Mutating a minibinder against an anti-sigma factor antagonist

The target, an anti-sigma factor antagonist from Couchioplanes caeruleus: MTDTEPWAGPSAPPPPASVTVVGTTDALTIAVAGELDAANRVAVHDALHDAIAARSPRHVVIDLAGLSFCDTAGIRVLAGILRQLTVDGTTCHVRKPQPHVARLLRLIPTDAVVVP

The starting binder, with 81 residues and three helices: SNSNRGFGRENVLNMSEEELREMIKILKEGLKATEEFIEIIESILEKAKGLSGEERRKLRKERSELRVFRAMLKRMLRAEA

Folding the sequences together gives this model.
Amino acid sequence: MTDTEPWAGPSAPPPPASVTVVGTTDALTIAVAGELDAANRVAVHDALHDAIAARSPRHVVIDLAGLSFCDTAGIRVLAGILRQLTVDGTTCHVRKPQPHVARLLRLIPTDAVVVP
Amino acid sequence: SNSNRGFGRENVLNMSEEELREMIKILKEGLKATEEFIEIIESILEKAKGLSGEERRKLRKERSELRVFRAMLKRMLRAEA
Repeated sequence: MTDTEPWAGPSAPPPPASVTVVGTTDALTIAVAGELDAANRVAVHDALHDAIAARSPRHVVIDLAGLSFCDTAGIRVLAGILRQLTVDGTTCHVRKPQPHVARLLRLIPTDAVVVP
Repeated sequence: SNSNRGFGRENVLNMSEEELREMIKILKEGLKATEEFIEIIESILEKAKGLSGEERRKLRKERSELRVFRAMLKRMLRAEA
């Protein structure tokens, strides 16, 4: 627990990665911010799924500029959402991962994520 | 091809023990590789005499990014243990 930089440590963080919808129903941008981990993965998955399902967009951008930590559970949530969008014929891609998150995405094999 | 809603919450949220062990192996190998890259950069910065200021800044930036990544990998591995 002492191996991260100080940004990792407010005393009782609530959660979560926040999920914020921006843009139109046709070209949807969803920002994921904070820390995505096993403690909040269900809430983040549900928020992403519900935002996409409610809008049936043709294009989705997942903006990760605010995502400071993501573990294996979080990567699987993101990859699963992106894979489902591909199956449904919705274009999607990921923008602005911080360098350490980008390295994690390259390390773990996912078939749906294009890292800029 | 297939499917349908089944990938949803159950598939994404329920990782088999075998999949988890494979991911832990990947993270451990990545951590070892990251530590080795940090050591290489530290050796270059200490021993090389002809590096330009720009080259030194690039190496220090890479080292800083690797240190953050190393810290994240260590945090993940402690949580998975």

The target's site mixes nonpolar side chains, including Val42, Phe69, Val77, Leu104 and Leu107, with polar and charged ones, including Glu35, Arg41, His45, Arg76, His100 and Arg103. All structures and binding changes here are computed predictions, not laboratory observations. Each step mutates the template, meaning the best design so far.

Step 1. What does E65P do to the interaction with the target?

Prediction: It loosens it greatly. Binder Glu65 lies against target Pro99 and forms a salt bridge with target Arg103, whereas the variant cannot be placed reliably. Proline lacks both the charge and the backbone amide hydrogen, so it may disrupt the third helix as well as the bridge.

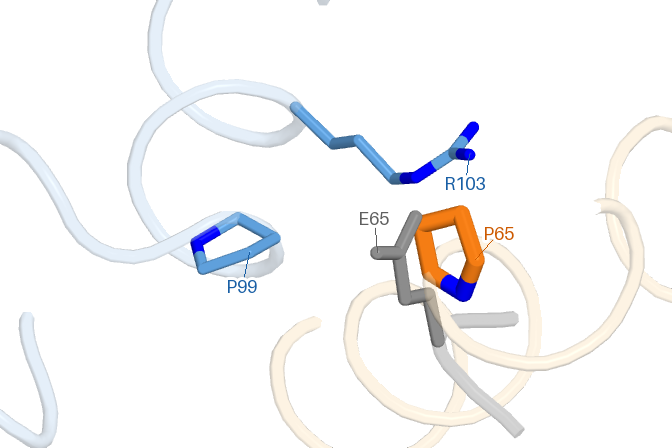
E65P is overlaid on the template's pose, with the old side chain gray, the new one orange, and target Pro99 and Arg103 blue. The close-ups each come from a single predicted structure, whose polar contacts are dashed; the discussion ignores those that don't recur across predictions.

Step 2. Is a variant with R9Y, M23F, L66F and L73I likely to gain or lose affinity?

Prediction: Likely to lose a great deal. In the template, Arg9 meets target His45 and Asp46, Met23 meets target Thr72, Leu66 meets target Arg103, and Leu73 grazes target Leu104 and Leu107. No dependable complex emerges for the variant. A lost salt bridge or crowding by the new rings could contribute, but their effects cannot be separated.

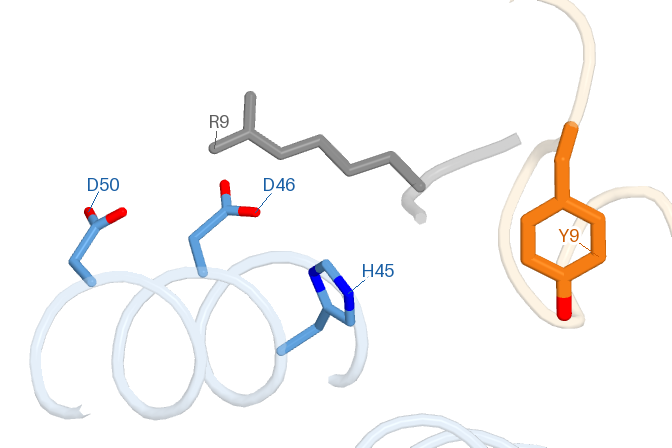
R9Y is overlaid on the template's pose beside target His45, Asp46 and Asp50.

Step 3. Do R9P, I26Y, F69Y and K74E together strengthen, weaken or preserve binding?

Prediction: They weaken it sharply, by this estimate, and leave the binding mode uncertain. Proline cannot keep binder Arg9's salt bridge to target Asp46. Tyrosines replace binder Ile26, against target Leu107 and Pro109, and binder Phe69, against target His100, Arg103 and Leu104, perhaps burying polar hydroxyls. Binder Lys74 has no stable contact to lose.

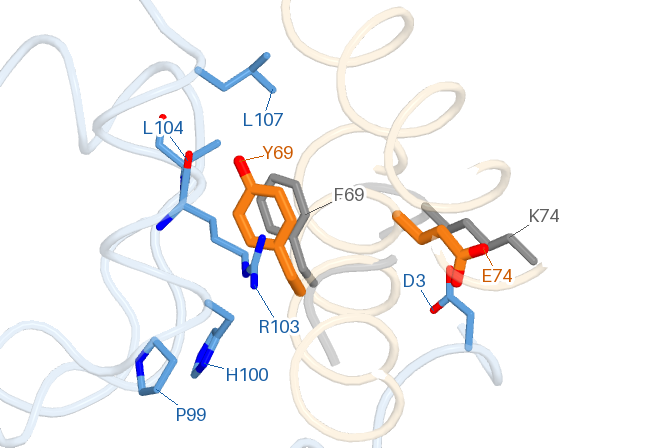
F69Y and K74E are overlaid on the template's pose, with target His100, Arg103 and Leu104.

Step 4. How does M15P affect the interaction?

Prediction: It tightens it, and this variant becomes the template. Like the methionine, binder Pro15 rests against target Arg76, and binder Val12 gains a backbone hydrogen bond to that arginine. Position 15 lies in the loop between the first two helices, where proline's restricted backbone may hold a shape that suits the target.

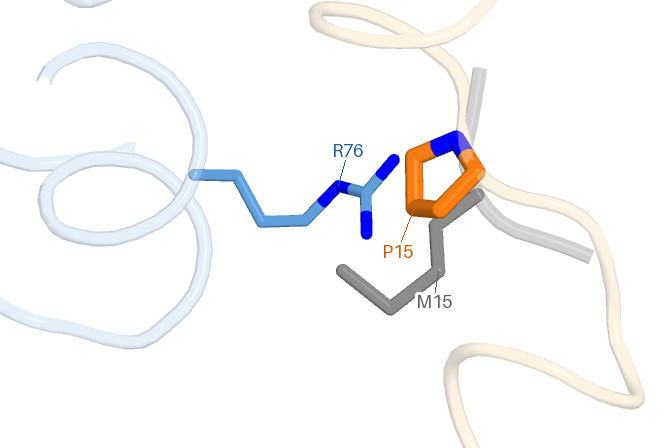
M15P is shown beside target Arg76.

Step 5. Is the E62D variant likely to gain or lose affinity?

Prediction: Likely neither, so the template stays. Binder Glu62, in the third helix, forms a salt bridge with target Arg103, while the shorter aspartate makes no lasting contact. The bridge seems to add little, as is common for charge pairs exposed to water.

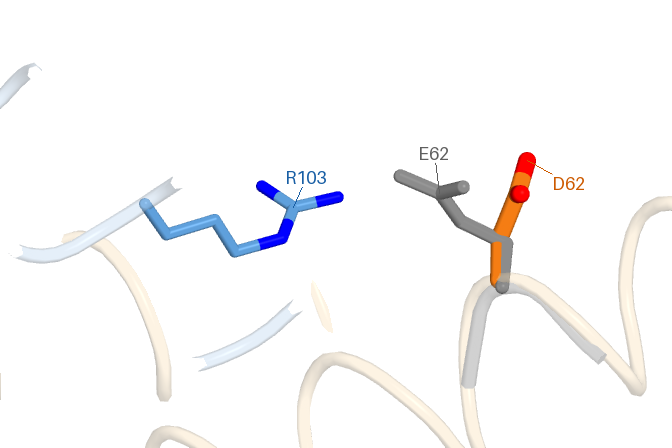
E62D is shown with target Arg103.

Step 6. What is the best estimate for K58R: stronger, weaker or preserved binding?

Prediction: Preserved, and the mutation is not kept. Neither lysine nor arginine at this third-helix position engages the target steadily, and the charge is unchanged.

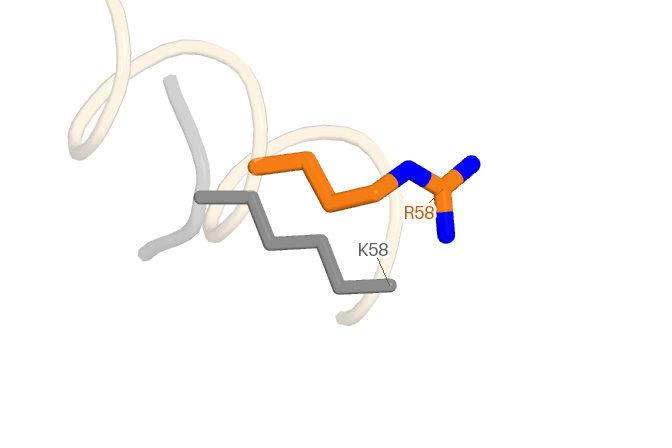
K58R is shown with no target residue near enough to draw.

Step 7. What do V12I, P15I, E62R and E65D do to the interaction?

Prediction: They loosen it severely, leaving no trustworthy bound structure. In the template, Val12 and Pro15 both engage target Arg76, Glu62 pairs with target Arg103, and Glu65 touches target Pro99. Freeing the loop from proline and putting a positive charge near target Arg103 are plausible costs, though neither is isolated here.

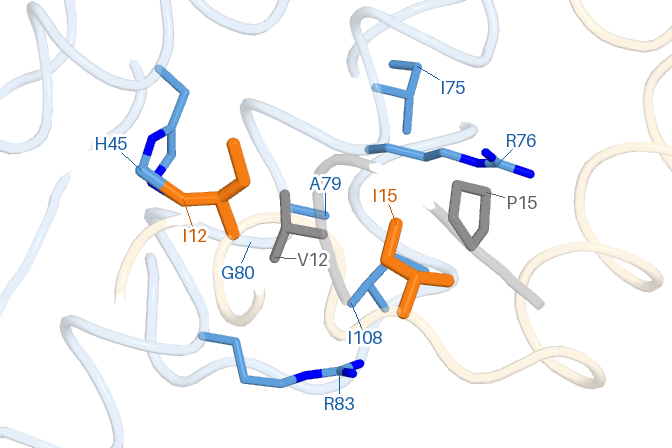
V12I and P15I are shown with target His45, Arg76 and Gly80.

Step 8. Is affinity likely to rise or fall with L13I, P15L, V68E and M72F?

Prediction: Likely to fall steeply. Binder Leu13 normally sits against target Arg41, Val42 and His45, and binder Pro15 against target Arg76. Binder Val68 and Met72 both touch target His100. The variant changes shape or charge at all these points, and its placement is too uncertain to single out a cause.

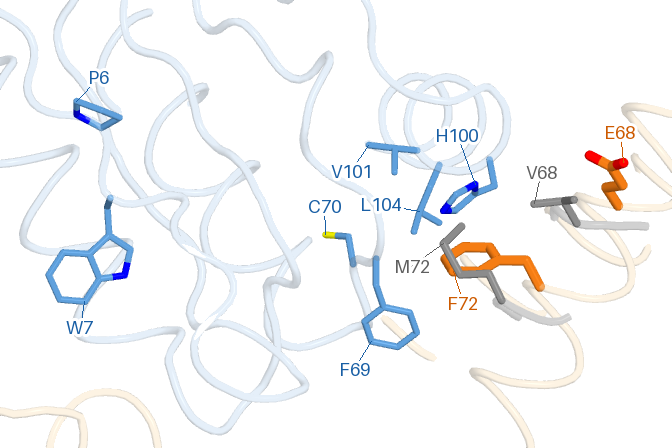
M72F and V68E are shown with target Phe69, His100 and Leu104.

Step 9. Does L66F strengthen, weaken or preserve binding?

Prediction: It weakens it, by this estimate. Both leucine and phenylalanine lean on target Arg103 from the third helix, but the arginine's salt bridge switches from binder Glu62 to binder Glu65. The larger ring may push the arginine into a less favorable arrangement.

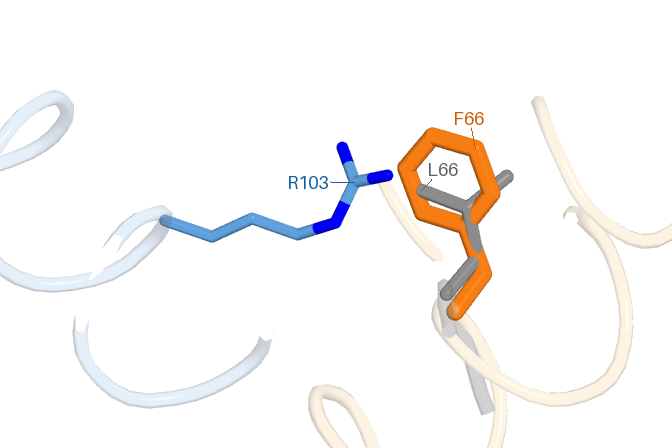
L66F is shown beside target Arg103.

Step 10. What does E65D do to the interaction?

Prediction: Nothing notable; the interaction holds and the template stays. Aspartate keeps the negative charge and the contact with target Pro99. This tolerance suggests that proline's cost in step 1 comes from the backbone or the lost charge more than from side-chain length.

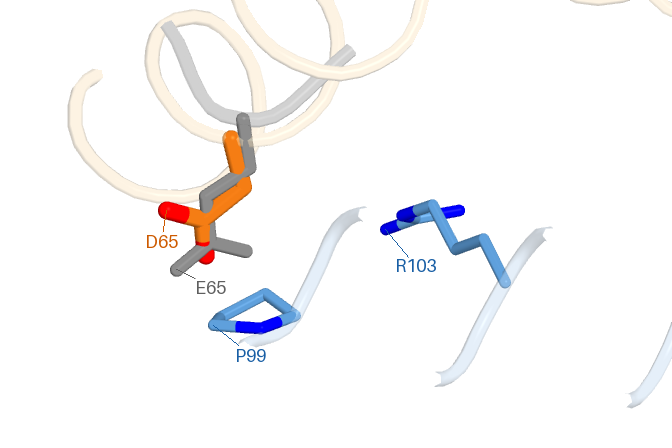
E65D is shown with target Pro99 and Arg103.

Step 11. Is the L13N variant likely to gain or lose affinity?

Prediction: Likely to lose affinity. Binder Leu13, in the first helix, nestles against target Arg41, Val42 and His45 and makes a backbone hydrogen bond to that arginine. Asparagine only brushes target Arg41 and Arg76. Binder Asn11 and Val12 also lose their backbone hydrogen bonds to target Arg76, and binder Glu80 its packing against target Thr72. Leucine's nonpolar bulk probably helps seat the first helix.

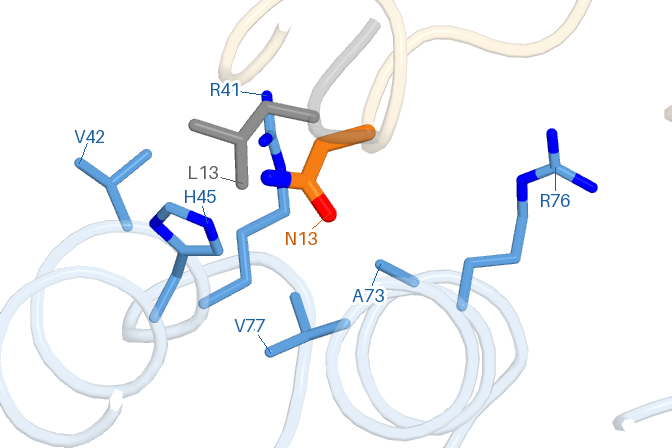
L13N is shown with target Arg41, Val42, His45 and Arg76.

Step 12. What is the best estimate of how L13F changes binding?

Prediction: Binding weakens. Phenylalanine keeps leucine's contacts with target Arg41, Val42 and His45, including the hydrogen bond, although binder Glu80 no longer presses against target Thr72. The contacts do not readily explain the loss; a flat ring may simply fit less well.

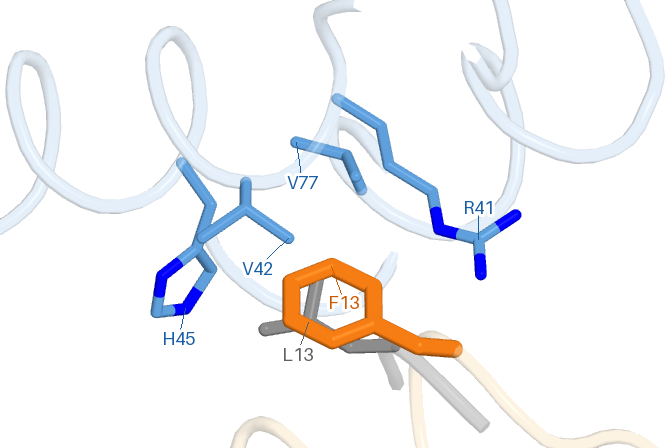
L13F is shown with target Arg41, Val42, His45 and Val77.

Step 13. How does V68A affect the interaction?

Prediction: It loosens it. Binder Val68, in the third helix, lies against target His100, which alanine scarcely reaches. Valine's extra methyl groups appear to provide useful packing against the histidine.

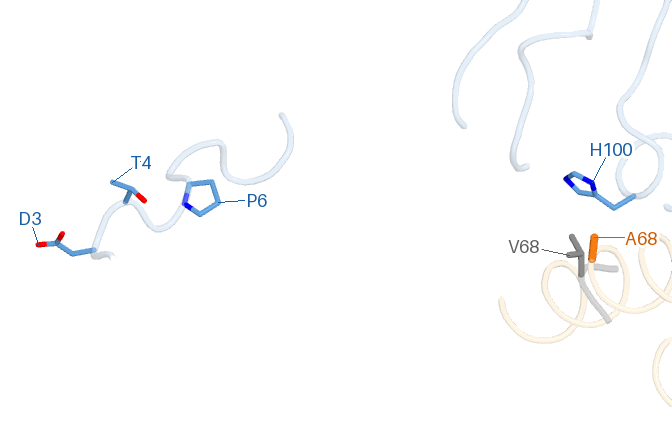
V68A is shown with target Pro6 and His100.

Step 14. Is affinity likely to rise or fall with R75F?

Prediction: Likely to fall a long way. Binder Arg75, in the third helix, forms a salt bridge with target Glu35 and rests against target Phe69. The variant has no convincing docked position. A ring could supply packing but cannot pair with glutamate, so the charge may be important here.

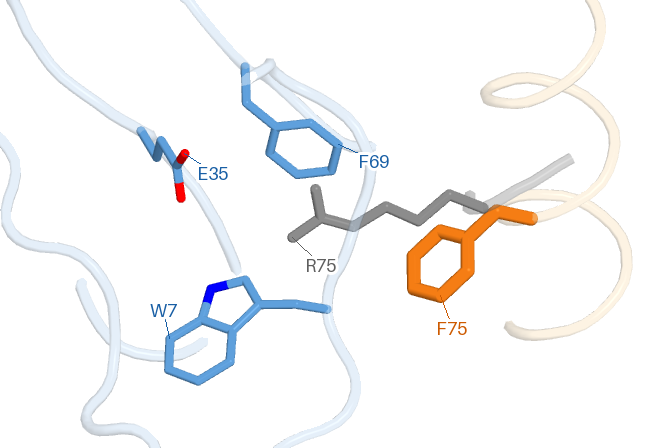
R75F is shown with target Trp7, Glu35 and Phe69.

Step 15. Do L27D, A71Y, L73Y and R75E strengthen, weaken or preserve binding?

Prediction: They weaken it greatly, and the bound arrangement is unresolved. Binder Leu27 and Leu73 only skim the target, both near its Leu107, and binder Ala71 has no stable contact. L27D brings a charge toward nonpolar surface, R75E could repel target Glu35, and the tyrosines add bulk. Any of these may contribute.

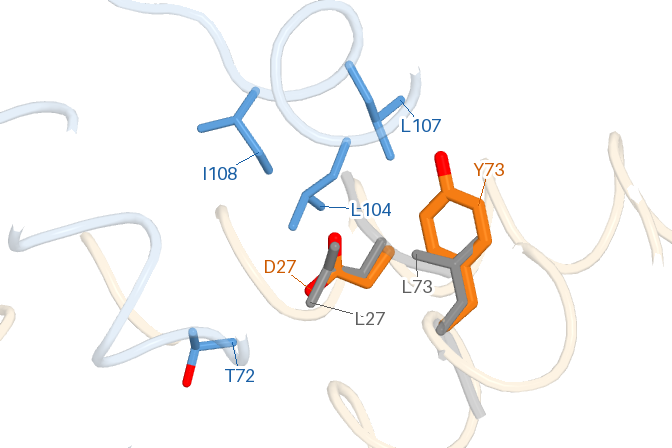
L27D and L73Y are overlaid on the template's pose, with target Thr72, Leu104, Leu107 and Ile108.

Step 16. What do V12I, G30A, F37Q and M76A do to the interaction?

Prediction: They tighten it, and all four join M15P in the template. Binder Ile12 keeps valine's contacts with target Arg76 and Val77 and also reaches target His45 and Gly80. In the binder's second helix, Ala30 settles against target Leu107, which glycine hardly touches, and Gln37 grazes target Arg103, where phenylalanine has no steady contact. Binder Leu27 now packs against target Thr72.

There are losses too. Binder Ala76 keeps target Asp71 but gives up methionine's contacts with target Phe69, Thr72 and Leu104. Binder Glu62 loses its salt bridge, and binder Glu80 its packing against target Thr72. Closer nonpolar packing along the first two helices may outweigh these, but no single mutation can take the credit.

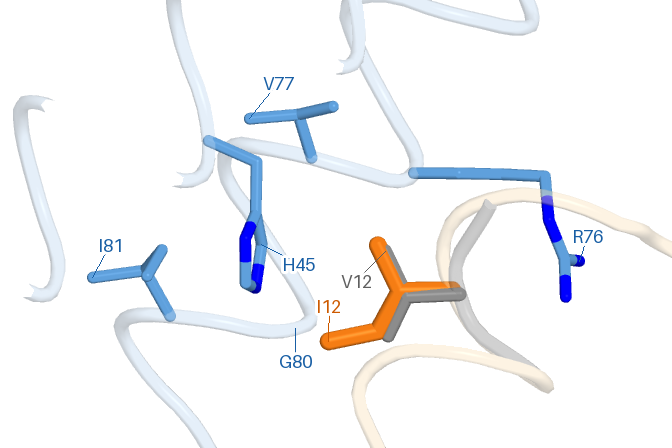
V12I is shown with target His45, Arg76, Val77 and Gly80.

Step 17. Is the I26M variant likely to gain or lose affinity?

Prediction: Likely to lose affinity. Binder Ile26 touches target Leu107 and Pro109, while methionine keeps only the leucine. Binder Met23 shifts from target Ile108 to Ile75, and binder Ala30 loses target Leu107, although binder Glu80 regains packing against target Thr72. The stiffer, branched isoleucine may position the second helix better.

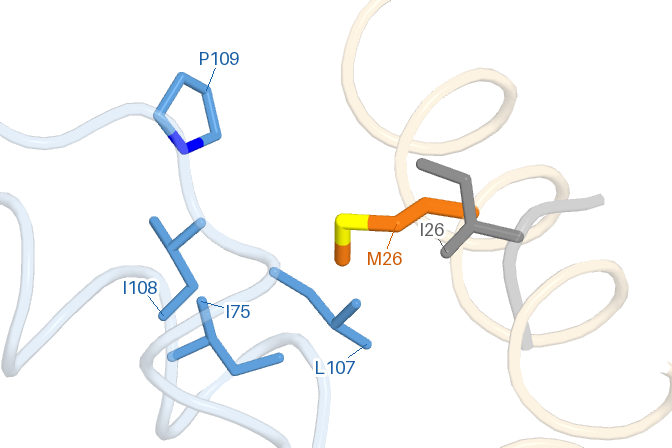
I26M is shown with target Ile75, Leu107, Ile108 and Pro109.

Step 18. Does S1N strengthen, weaken or preserve binding?

Prediction: It preserves it, by this estimate, and the template is unchanged. At the binder's amino terminus, neither serine nor asparagine makes a persistent contact with the target.

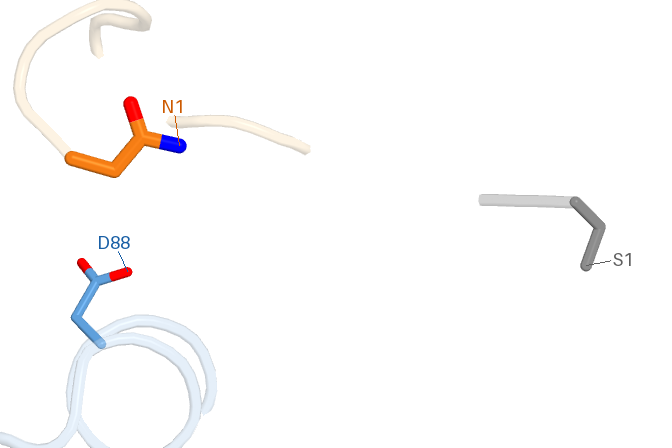
S1N is shown with target Asp88, the template overlaid on the variant's pose.

Step 19. What does L13Y do to the interaction?

Prediction: It loosens it drastically. Leucine fits against target Arg41, Val42 and His45, but the tyrosine variant cannot be positioned with confidence. Phenylalanine costs less on the earlier template, so the hydroxyl may add a burial penalty to an already awkward ring.

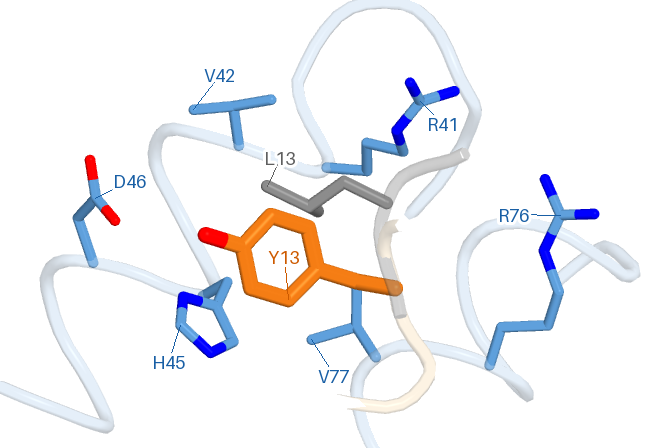
L13Y is shown with target Arg41, Val42, His45 and Asp46.

The best design overall comes from step 16. It carries V12I, M15P, G30A, F37Q and M76A, has a confidently modelled interface, and is predicted to bind far better than the starting binder.

Its sequence: SNSNRGFGRENILNPSEEELREMIKILKEALKATEEQIEIIESILEKAKGLSGEERRKLRKERSELRVFRAMLKRALRAEA

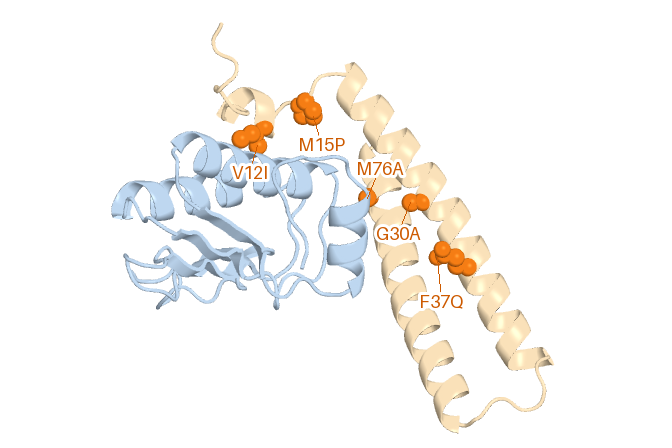
The final complex shows the target in pale blue and the binder in pale orange, with side chains that differ from the start as orange spheres.

Against this target, the predictions favor closely fitted aliphatic side chains on the first two helices. Leucine is preferred at binder position 13, against target Arg41, Val42 and His45, and isoleucine at 26, against target Leu107 and Pro109. Binder Ile12 and Ala30 extend this packing, though their support comes only from a group of mutations. Between the helices, proline is favored at 15, beside target Arg76, which also receives backbone hydrogen bonds from binder Asn11 and Ile12 and a salt bridge from binder Glu19.

On the third helix, the predictions favor Leu66 against target Arg103, Val68 against target His100, and Arg75 paired with target Glu35. Binder Phe69 and Met72 cover target His100 and Leu104, but neither is tested alone. Binder positions 1, 58, 62 and 65 tolerate conservative changes, and the salt bridges to target Arg103 appear dispensable.

The predictions disfavor aromatic rings at binder positions 13, 66 and 75, asparagine at 13, methionine at 26, trimming position 68 to alanine, and proline within the helix at 65.